Engineer: The target is a HicA family toxin from a type II toxin-antitoxin system of Gelria sp. Kuro-4: MPPRFRDLKRYLETHGWVLVRNTDHFYYQKVLADGTVLRTRVSHALHKEIPPGQWQAILKYQLKVTEAEFWHGPAVD

The starting binder is a nanobody, numbered sequentially rather than by an antibody scheme: QVQLQESGGGLVQPGGSLRLSCAASGTLAKLPVVGWYRQAPGKERELVASISIRGKTAYAESVEGRFTISRDNVKNTLYLQMNSLKPEDTAMYYCRDADGRSWGQGTQVTVSS

Modelled complex:
Amino acid sequence: MPPRFRDLKRYLETHGWVLVRNTDHFYYQKVLADGTVLRTRVSHALHKEIPPGQWQAILKYQLKVTEAEFWHGPAVD
Amino acid sequence: QVQLQESGGGLVQPGGSLRLSCAASGTLAKLPVVGWYRQAPGKERELVASISIRGKTAYAESVEGRFTISRDNVKNTLYLQMNSLKPEDTAMYYCRDADGRSWGQGTQVTVSS
């Protein structure tokens, strides 16, 4: 089941993403070790579920994590 | 493994400056991406600045142009130079590995008129 935009925003804020702009969307960036910059954005409609197709694209192309990693991440035991 | 300890906070007037330090217990270079977070009362923690081992930085919109993150691998210390401080910068500040899971005690920054 896809998360809500609030869940995505919480993930970003706890996994090293910086809020670089807050305009029509929340815009986030994450700097990786090699200097690569990942980018994603979050709708202000935080209560809405993310449409499934959009969610899969966010995971694959923007966050570059699996859904398991999103929910359970490099999480600590 | 590498533990990080914050220091350098304090009470400062609006427009003032502070430099925060984050001392690593081991080799800072083992942490390829590190950052400064802050948490104001009643708000969630936010990452305000990050820096990679290769020197690439990112800053939150709220601090860009005023804060500068840097690292000194010889002293194993991460810094946050904070200029032009505003009351809204009042928060507990934490340094942490970008992929880390634990928080230090933090260092309090209070900007009051």

Where do they meet?

Analyst: Every structure and outcome here is computed, not measured. The site consists mainly of target strands and their adjoining loops. Binder Pro32 and Val33 in CDR1, with Ser52, Arg54 and Lys56 in CDR2, gather around the target stretch from Val31 to Val37. In the binder's framework, Leu47 rests on target Gly16, Trp17 and Val18. Binder Glu61 makes a backbone-to-backbone hydrogen bond with target Leu19, lies against Arg21 and hydrogen bonds to the backbone of Asn22. Binder Glu44 sits near a like charge, target Glu13.

Engineer: What does changing binder Ala58 to Arg do?

Analyst: It is predicted to be very harmful. This CDR2 alanine just grazes target Val18 and Val31, and with arginine the binder has no reliable placement. A long, charged side chain probably fits badly against those nonpolar valines.

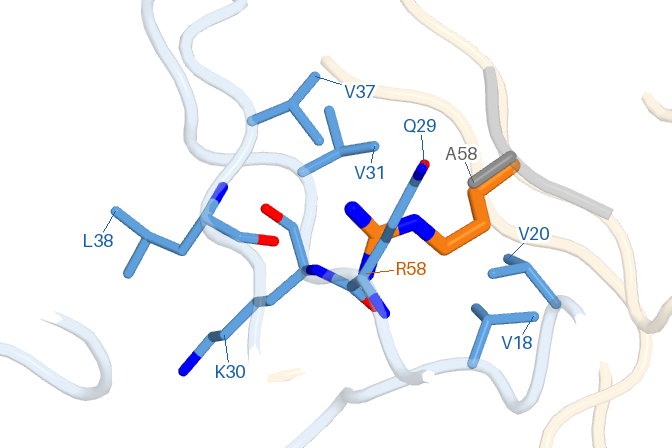
Binder Ala58 to Arg, overlaid on the earlier pose near target Val18 and Val31, with the old side chain gray, the new one orange and target residues blue. Here and below, any dashes link polar atoms that lie close in one sampled model; the text follows the consensus of the predictions, so the two can differ.

Engineer: What about binder Pro32 to Gly together with Arg101 to Thr?

Analyst: That design is a much poorer predicted binder than the start. Pro32 originally rests on target Ala33, while Arg101 in CDR3 has no stable contact. The variant's position is uncertain. Glycine may loosen CDR1, but this design cannot separate the two replacements.

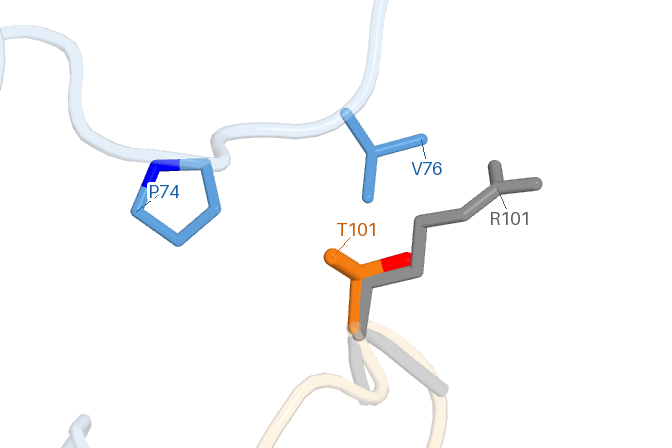
Binder Arg101 to Thr, overlaid on the earlier pose, with target Pro74 and Val76.

Engineer: And binder Ile53 to Met with Arg101 to Tyr?

Analyst: The pair is predicted to be very harmful, leaving no dependable arrangement of the complex. In the start, Ile53 only brushes target Ala33 and Arg101 has no lasting partner, so the contacts do not explain so large a loss.

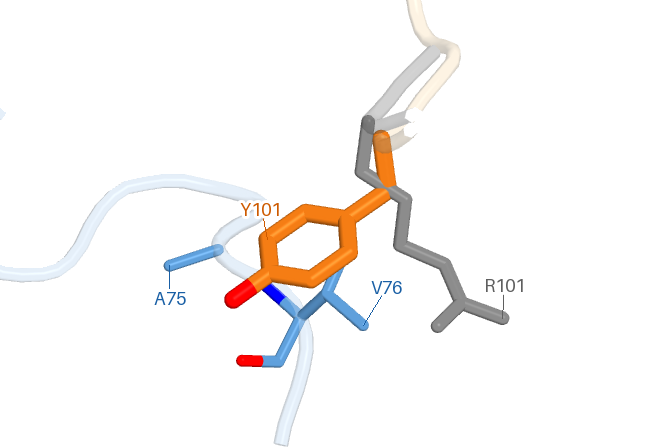
Binder Arg101 to Tyr, superimposed on the earlier pose, with target Ala75 and Val76.

Engineer: How does binder Ser52 to His with Arg96 to Tyr fare?

Analyst: It gives a far poorer predicted binder. Ser52 sits against target Ala33, and Arg96 in CDR3 lightly touches target Thr14. With both changed, the binder cannot be placed with confidence. Either ring might be hard to accommodate.

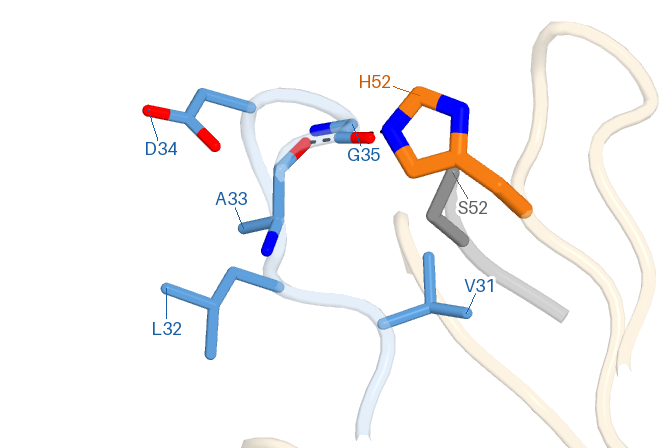
Binder Ser52 to His, with the target stretch from Val31 to Gly35.

Engineer: Suppose the replacement is binder Lys56 to Ile.

Analyst: That is predicted to be harmful. Lysine lies against target Val31, Gly35 and Val37, whereas isoleucine keeps Val31 and Gly35 but loses Val37. Lysine has a long hydrocarbon stem beneath its charge, and that reach may matter more here than being wholly nonpolar.

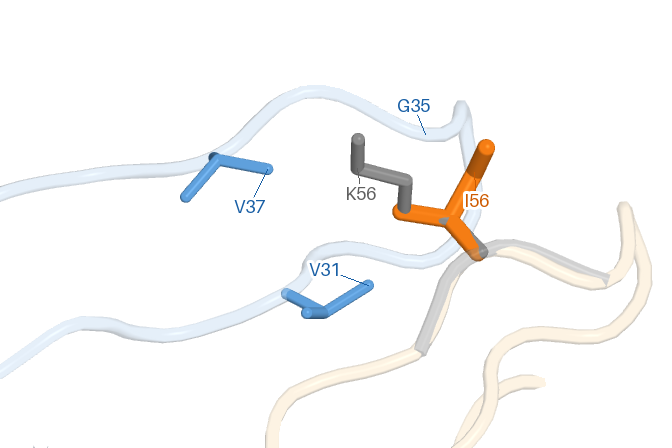
Binder Lys56 to Ile, with target Val31, Gly35 and Val37.

Engineer: What happens with binder Ser50 to Gly and Ile53 to Lys?

Analyst: Together they are predicted to be very harmful. Ser50 originally grazes target Val18 and Val31, and Ile53 grazes target Ala33. The variant has no trustworthy pose. Added flexibility or a new charge could disturb CDR2, but neither is tested alone.

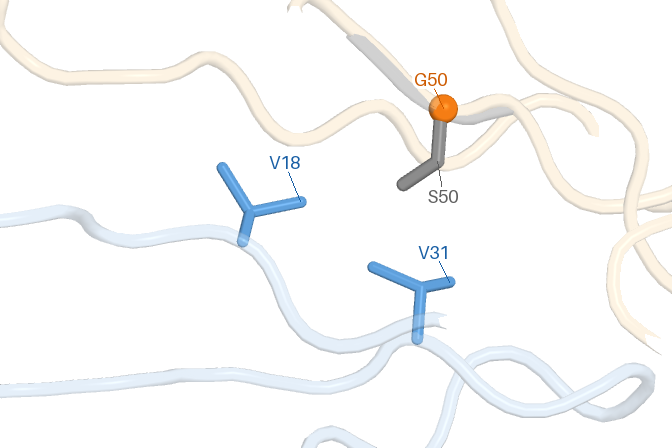
Binder Ser50 to Gly, overlaid on the earlier pose, with target Val18 and Val31.

Engineer: What about binder Ala98 to Leu?

Analyst: It is predicted to be harmless but brings no gain, so it is not kept. The alanine in CDR3 skims target His15 and Gly16, and leucine skims Gly16 and Val76. The larger side chain apparently finds nothing firm to rest on.

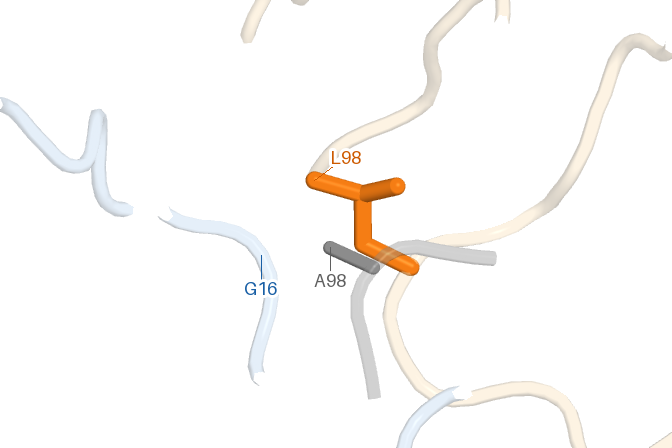
Binder Ala98 to Leu, with target Gly16.

Engineer: And binder Arg101 to Thr on its own?

Analyst: The result is a poorer predicted binder. Neither side chain holds a steady contact with the target, so the interface offers no explanation. The loss is smaller than when Pro32 to Gly accompanies it, suggesting that removing the proline adds harm.

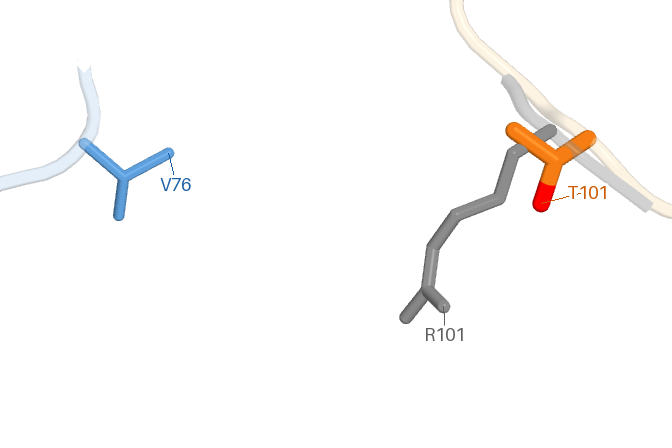
Binder Arg101 to Thr, with target Val76.

Engineer: How about binder Val33 to Ala with Arg101 to Asn?

Analyst: That combination is predicted to be very harmful. Binder Val33 normally nestles against target Leu32 and Ala33, and the variant finds no convincing position. Shrinking the valine plausibly removes nonpolar contact, though losing Arg101 may contribute too.

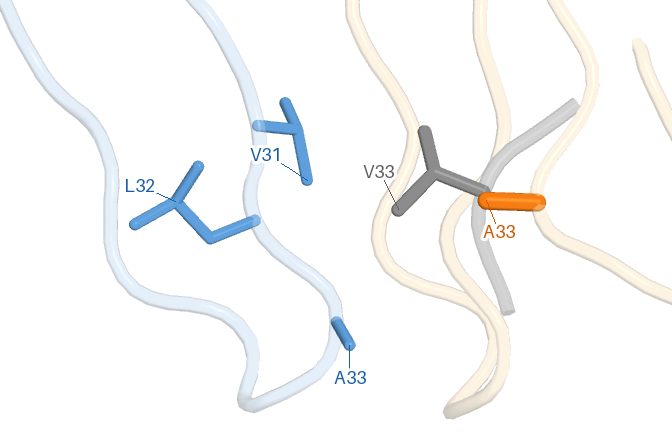
Binder Val33 to Ala, laid over the earlier pose, with target Val31, Leu32 and Ala33.

Engineer: What do binder Asp99 to Asn and Arg101 to Met do together?

Analyst: They make a much poorer predicted binder, with no reliable placement. Asp99 starts in marginal contact with target Lys30, so neutralizing it might remove a weak attraction. That is tentative, because every design that replaces Arg101 fares worse, whatever accompanies it.

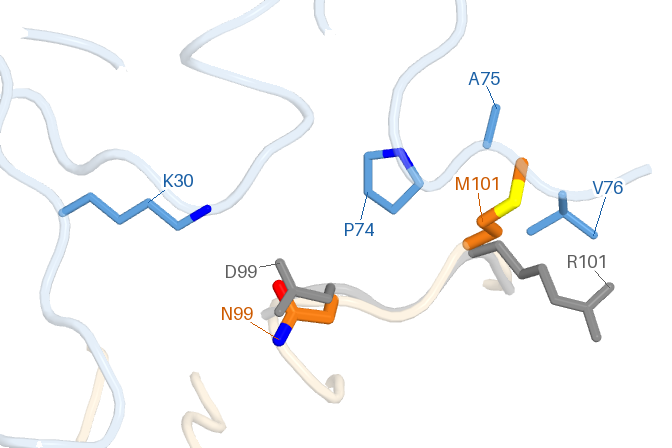
Binder Asp99 to Asn and Arg101 to Met, overlaid on the earlier pose, with target Lys30, Pro74, Ala75 and Val76.

Engineer: And binder Val33 to Met alone?

Analyst: It is predicted to be very harmful. Valine's fit against target Leu32 and Ala33 gives way to an uncertain complex. Methionine is also nonpolar but longer and more flexible, so the position seems to need valine's compact shape.

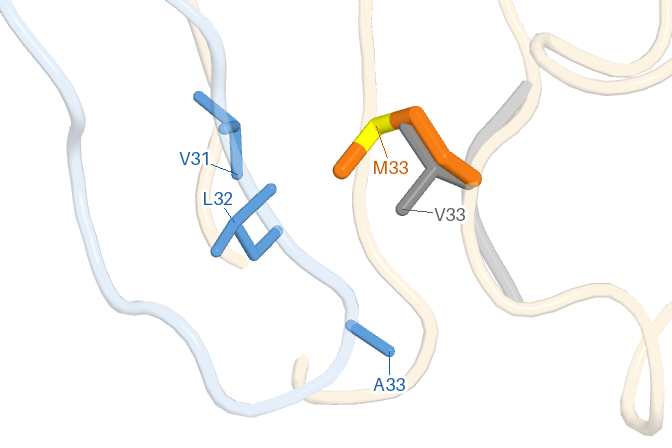
Binder Val33 to Met, superimposed on the earlier pose, with target Val31, Leu32 and Ala33.

Engineer: What does binder Ala58 to Val do?

Analyst: It is predicted to be helpful, and this becomes the best design so far. Where alanine only grazes target Val18 and Val31, valine packs against Val18 and Val37. Binder Val33 also gains contact with target Val31. A modest nonpolar enlargement seems to fill space on a patch that rejects the long, charged arginine. Val58 is carried forward.

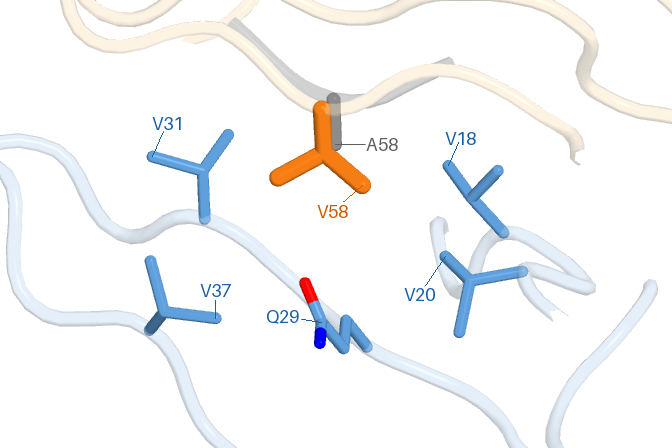
Binder Ala58 to Val, with target Val18, Val20, Gln29, Val31 and Val37.

Engineer: On that background, what about binder Tyr59 to Trp?

Analyst: It is a poorer predicted binder than the best design so far. Either ring at this CDR2 position only brushes target Val18 and Val20, and binder Val58 even gains contact with target Val31. The contacts leave the loss unexplained.

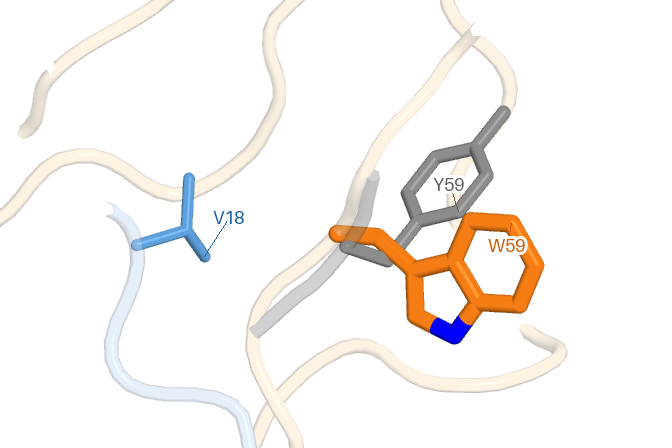
Binder Tyr59 to Trp, with target Val18.

Engineer: And binder Tyr59 to Phe?

Analyst: That is predicted to be harmless, with no advantage, so tyrosine stays. Phenylalanine keeps the same light touch on target Val18 and Val20, suggesting that tyrosine's hydroxyl contributes little.

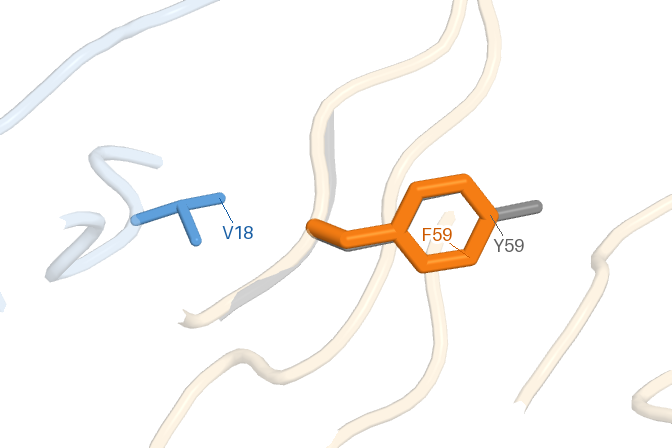
Binder Tyr59 to Phe, with target Val18.

Engineer: How does binder Arg54 to Trp with Tyr59 to Ile compare?

Analyst: The pair is predicted to be harmful. Tryptophan still lies against target Asp34, and isoleucine still skims target Val18 and Val20. Binder Val58 adds contact with target Gln29 and Val31, as does binder Glu61 with target Val20, so more contact does not guarantee improvement. Losing the positive charge beside Asp34 could be the cost, but so could losing the ring at binder position 59.

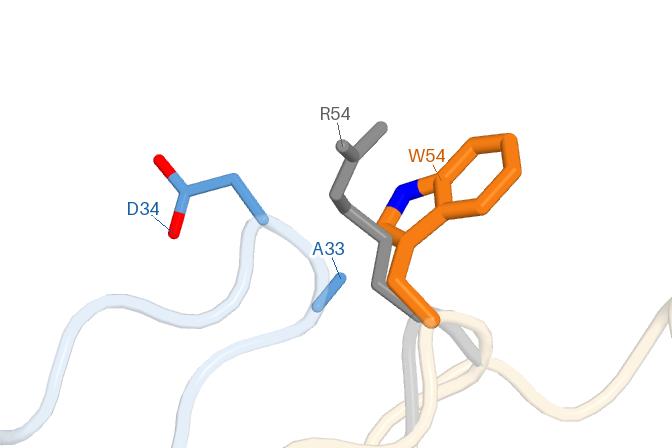
Binder Arg54 to Trp, with target Ala33 and Asp34.

Engineer: What about binder Arg96 to Ser?

Analyst: Predicted binding is about unchanged, and the replacement is not kept. Arginine's faint contact with target Thr14 disappears, serine finds no steady partner, and binder Val58 picks up target Val31. The arginine appears dispensable in this design.

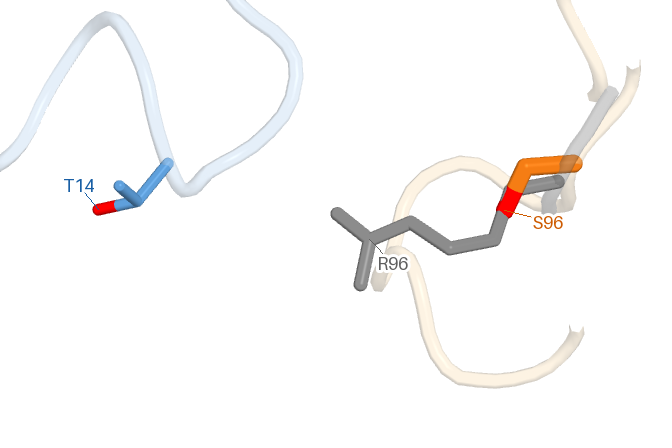
Binder Arg96 to Ser, with target Thr14.

Engineer: What happens with binder Ser52 to Tyr?

Analyst: It is predicted to be very harmful. Serine fits against target Ala33, while the tyrosine variant cannot be positioned reliably. There is probably too little room for a ring beside that target loop, which also fits the design containing histidine here.

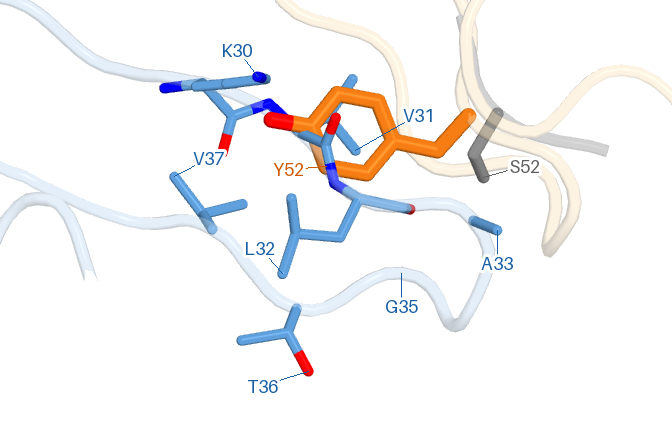
Binder Ser52 to Tyr, overlaid on the earlier pose, with target residues including Val31, Leu32, Ala33 and Gly35.

Engineer: And binder Arg96 to Phe?

Analyst: That gives a far poorer predicted binder. Arginine only grazes target Thr14, yet with phenylalanine the whole arrangement becomes uncertain. Since serine is tolerated, the likely trouble is the rigid ring rather than the lost charge. The design containing tyrosine here is consistent with that.

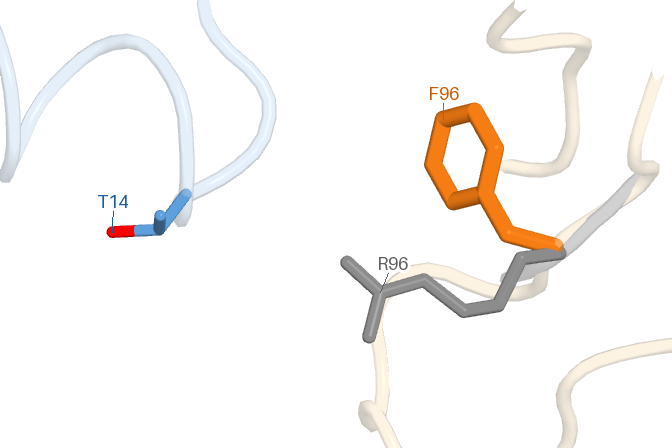
Binder Arg96 to Phe, laid over the earlier pose, with target Thr14.

Engineer: What about binder Ser50 to Val with Ala98 to Asp?

Analyst: The pair is predicted to be helpful, and both are kept. Valine settles against target Val18 and Val31, which serine only brushes. Asp98 lightly touches target Val76, whereas Ala98 has no steady contact in the preceding design. Binder Arg96 and Trp103 gain contact with target Val76, and binder Glu61 with target Val20. In exchange, binder Val33 loses target Val31 and binder Val58 loses target Val37. Better coverage of the nonpolar patch is a plausible reason, but neither replacement is isolated.

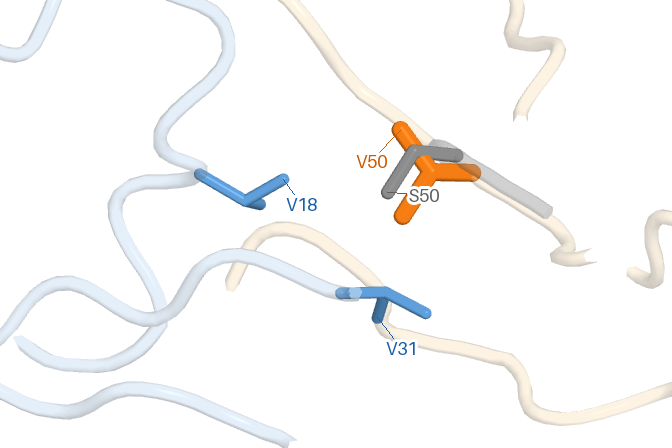
Binder Ser50 to Val, with target Val18 and Val31.

Engineer: Which design is best overall?

Analyst: The one combining Ser50 to Val, Ala58 to Val and Ala98 to Asp. It has a confidently modelled interface and is a far better predicted binder than the start: QVQLQESGGGLVQPGGSLRLSCAASGTLAKLPVVGWYRQAPGKERELVAVISIRGKTVYAESVEGRFTISRDNVKNTLYLQMNSLKPEDTAMYYCRDDDGRSWGQGTQVTVSS

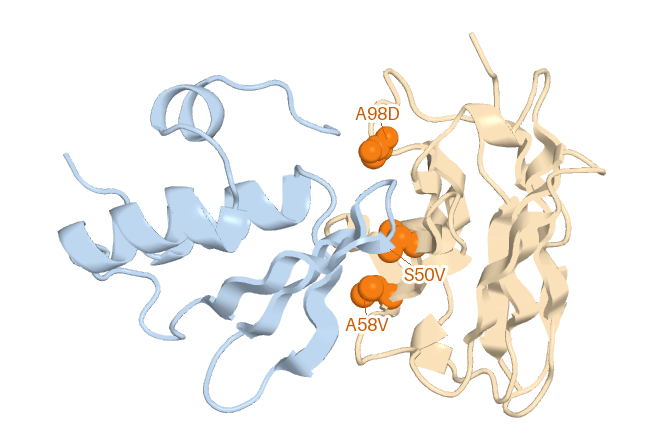
The whole final complex, with the target pale blue, the binder pale orange, and binder Val50, Val58 and Asp98 as orange spheres.

Engineer: So what does this target want from a binder?

Analyst: The predictions favor compact nonpolar side chains over target Val18 and Val31. Binder Val58 is the clearest case, with Leu47 nearby on the target surface, while Val50 is supported only together with Asp98. Around the target stretch from Val31 to Val37, they favor keeping binder Pro32, a compact Val33, a small Ser52, a long Lys56 and possibly the positive Arg54.

Binder Glu61 supplies hydrogen bonds to the target backbone, and binder Tyr37, Arg96 and Trp103 gather on target Val76, although no replacement in the final design tests those contacts. Binder position 59 accepts tyrosine or phenylalanine.

On the binder, the predictions argue against rings at 52 and 96, arginine at 58, methionine at 33, isoleucine at 56 and tryptophan at 59. They also favor leaving Arg101 in place, even though it has no steady contact with the target.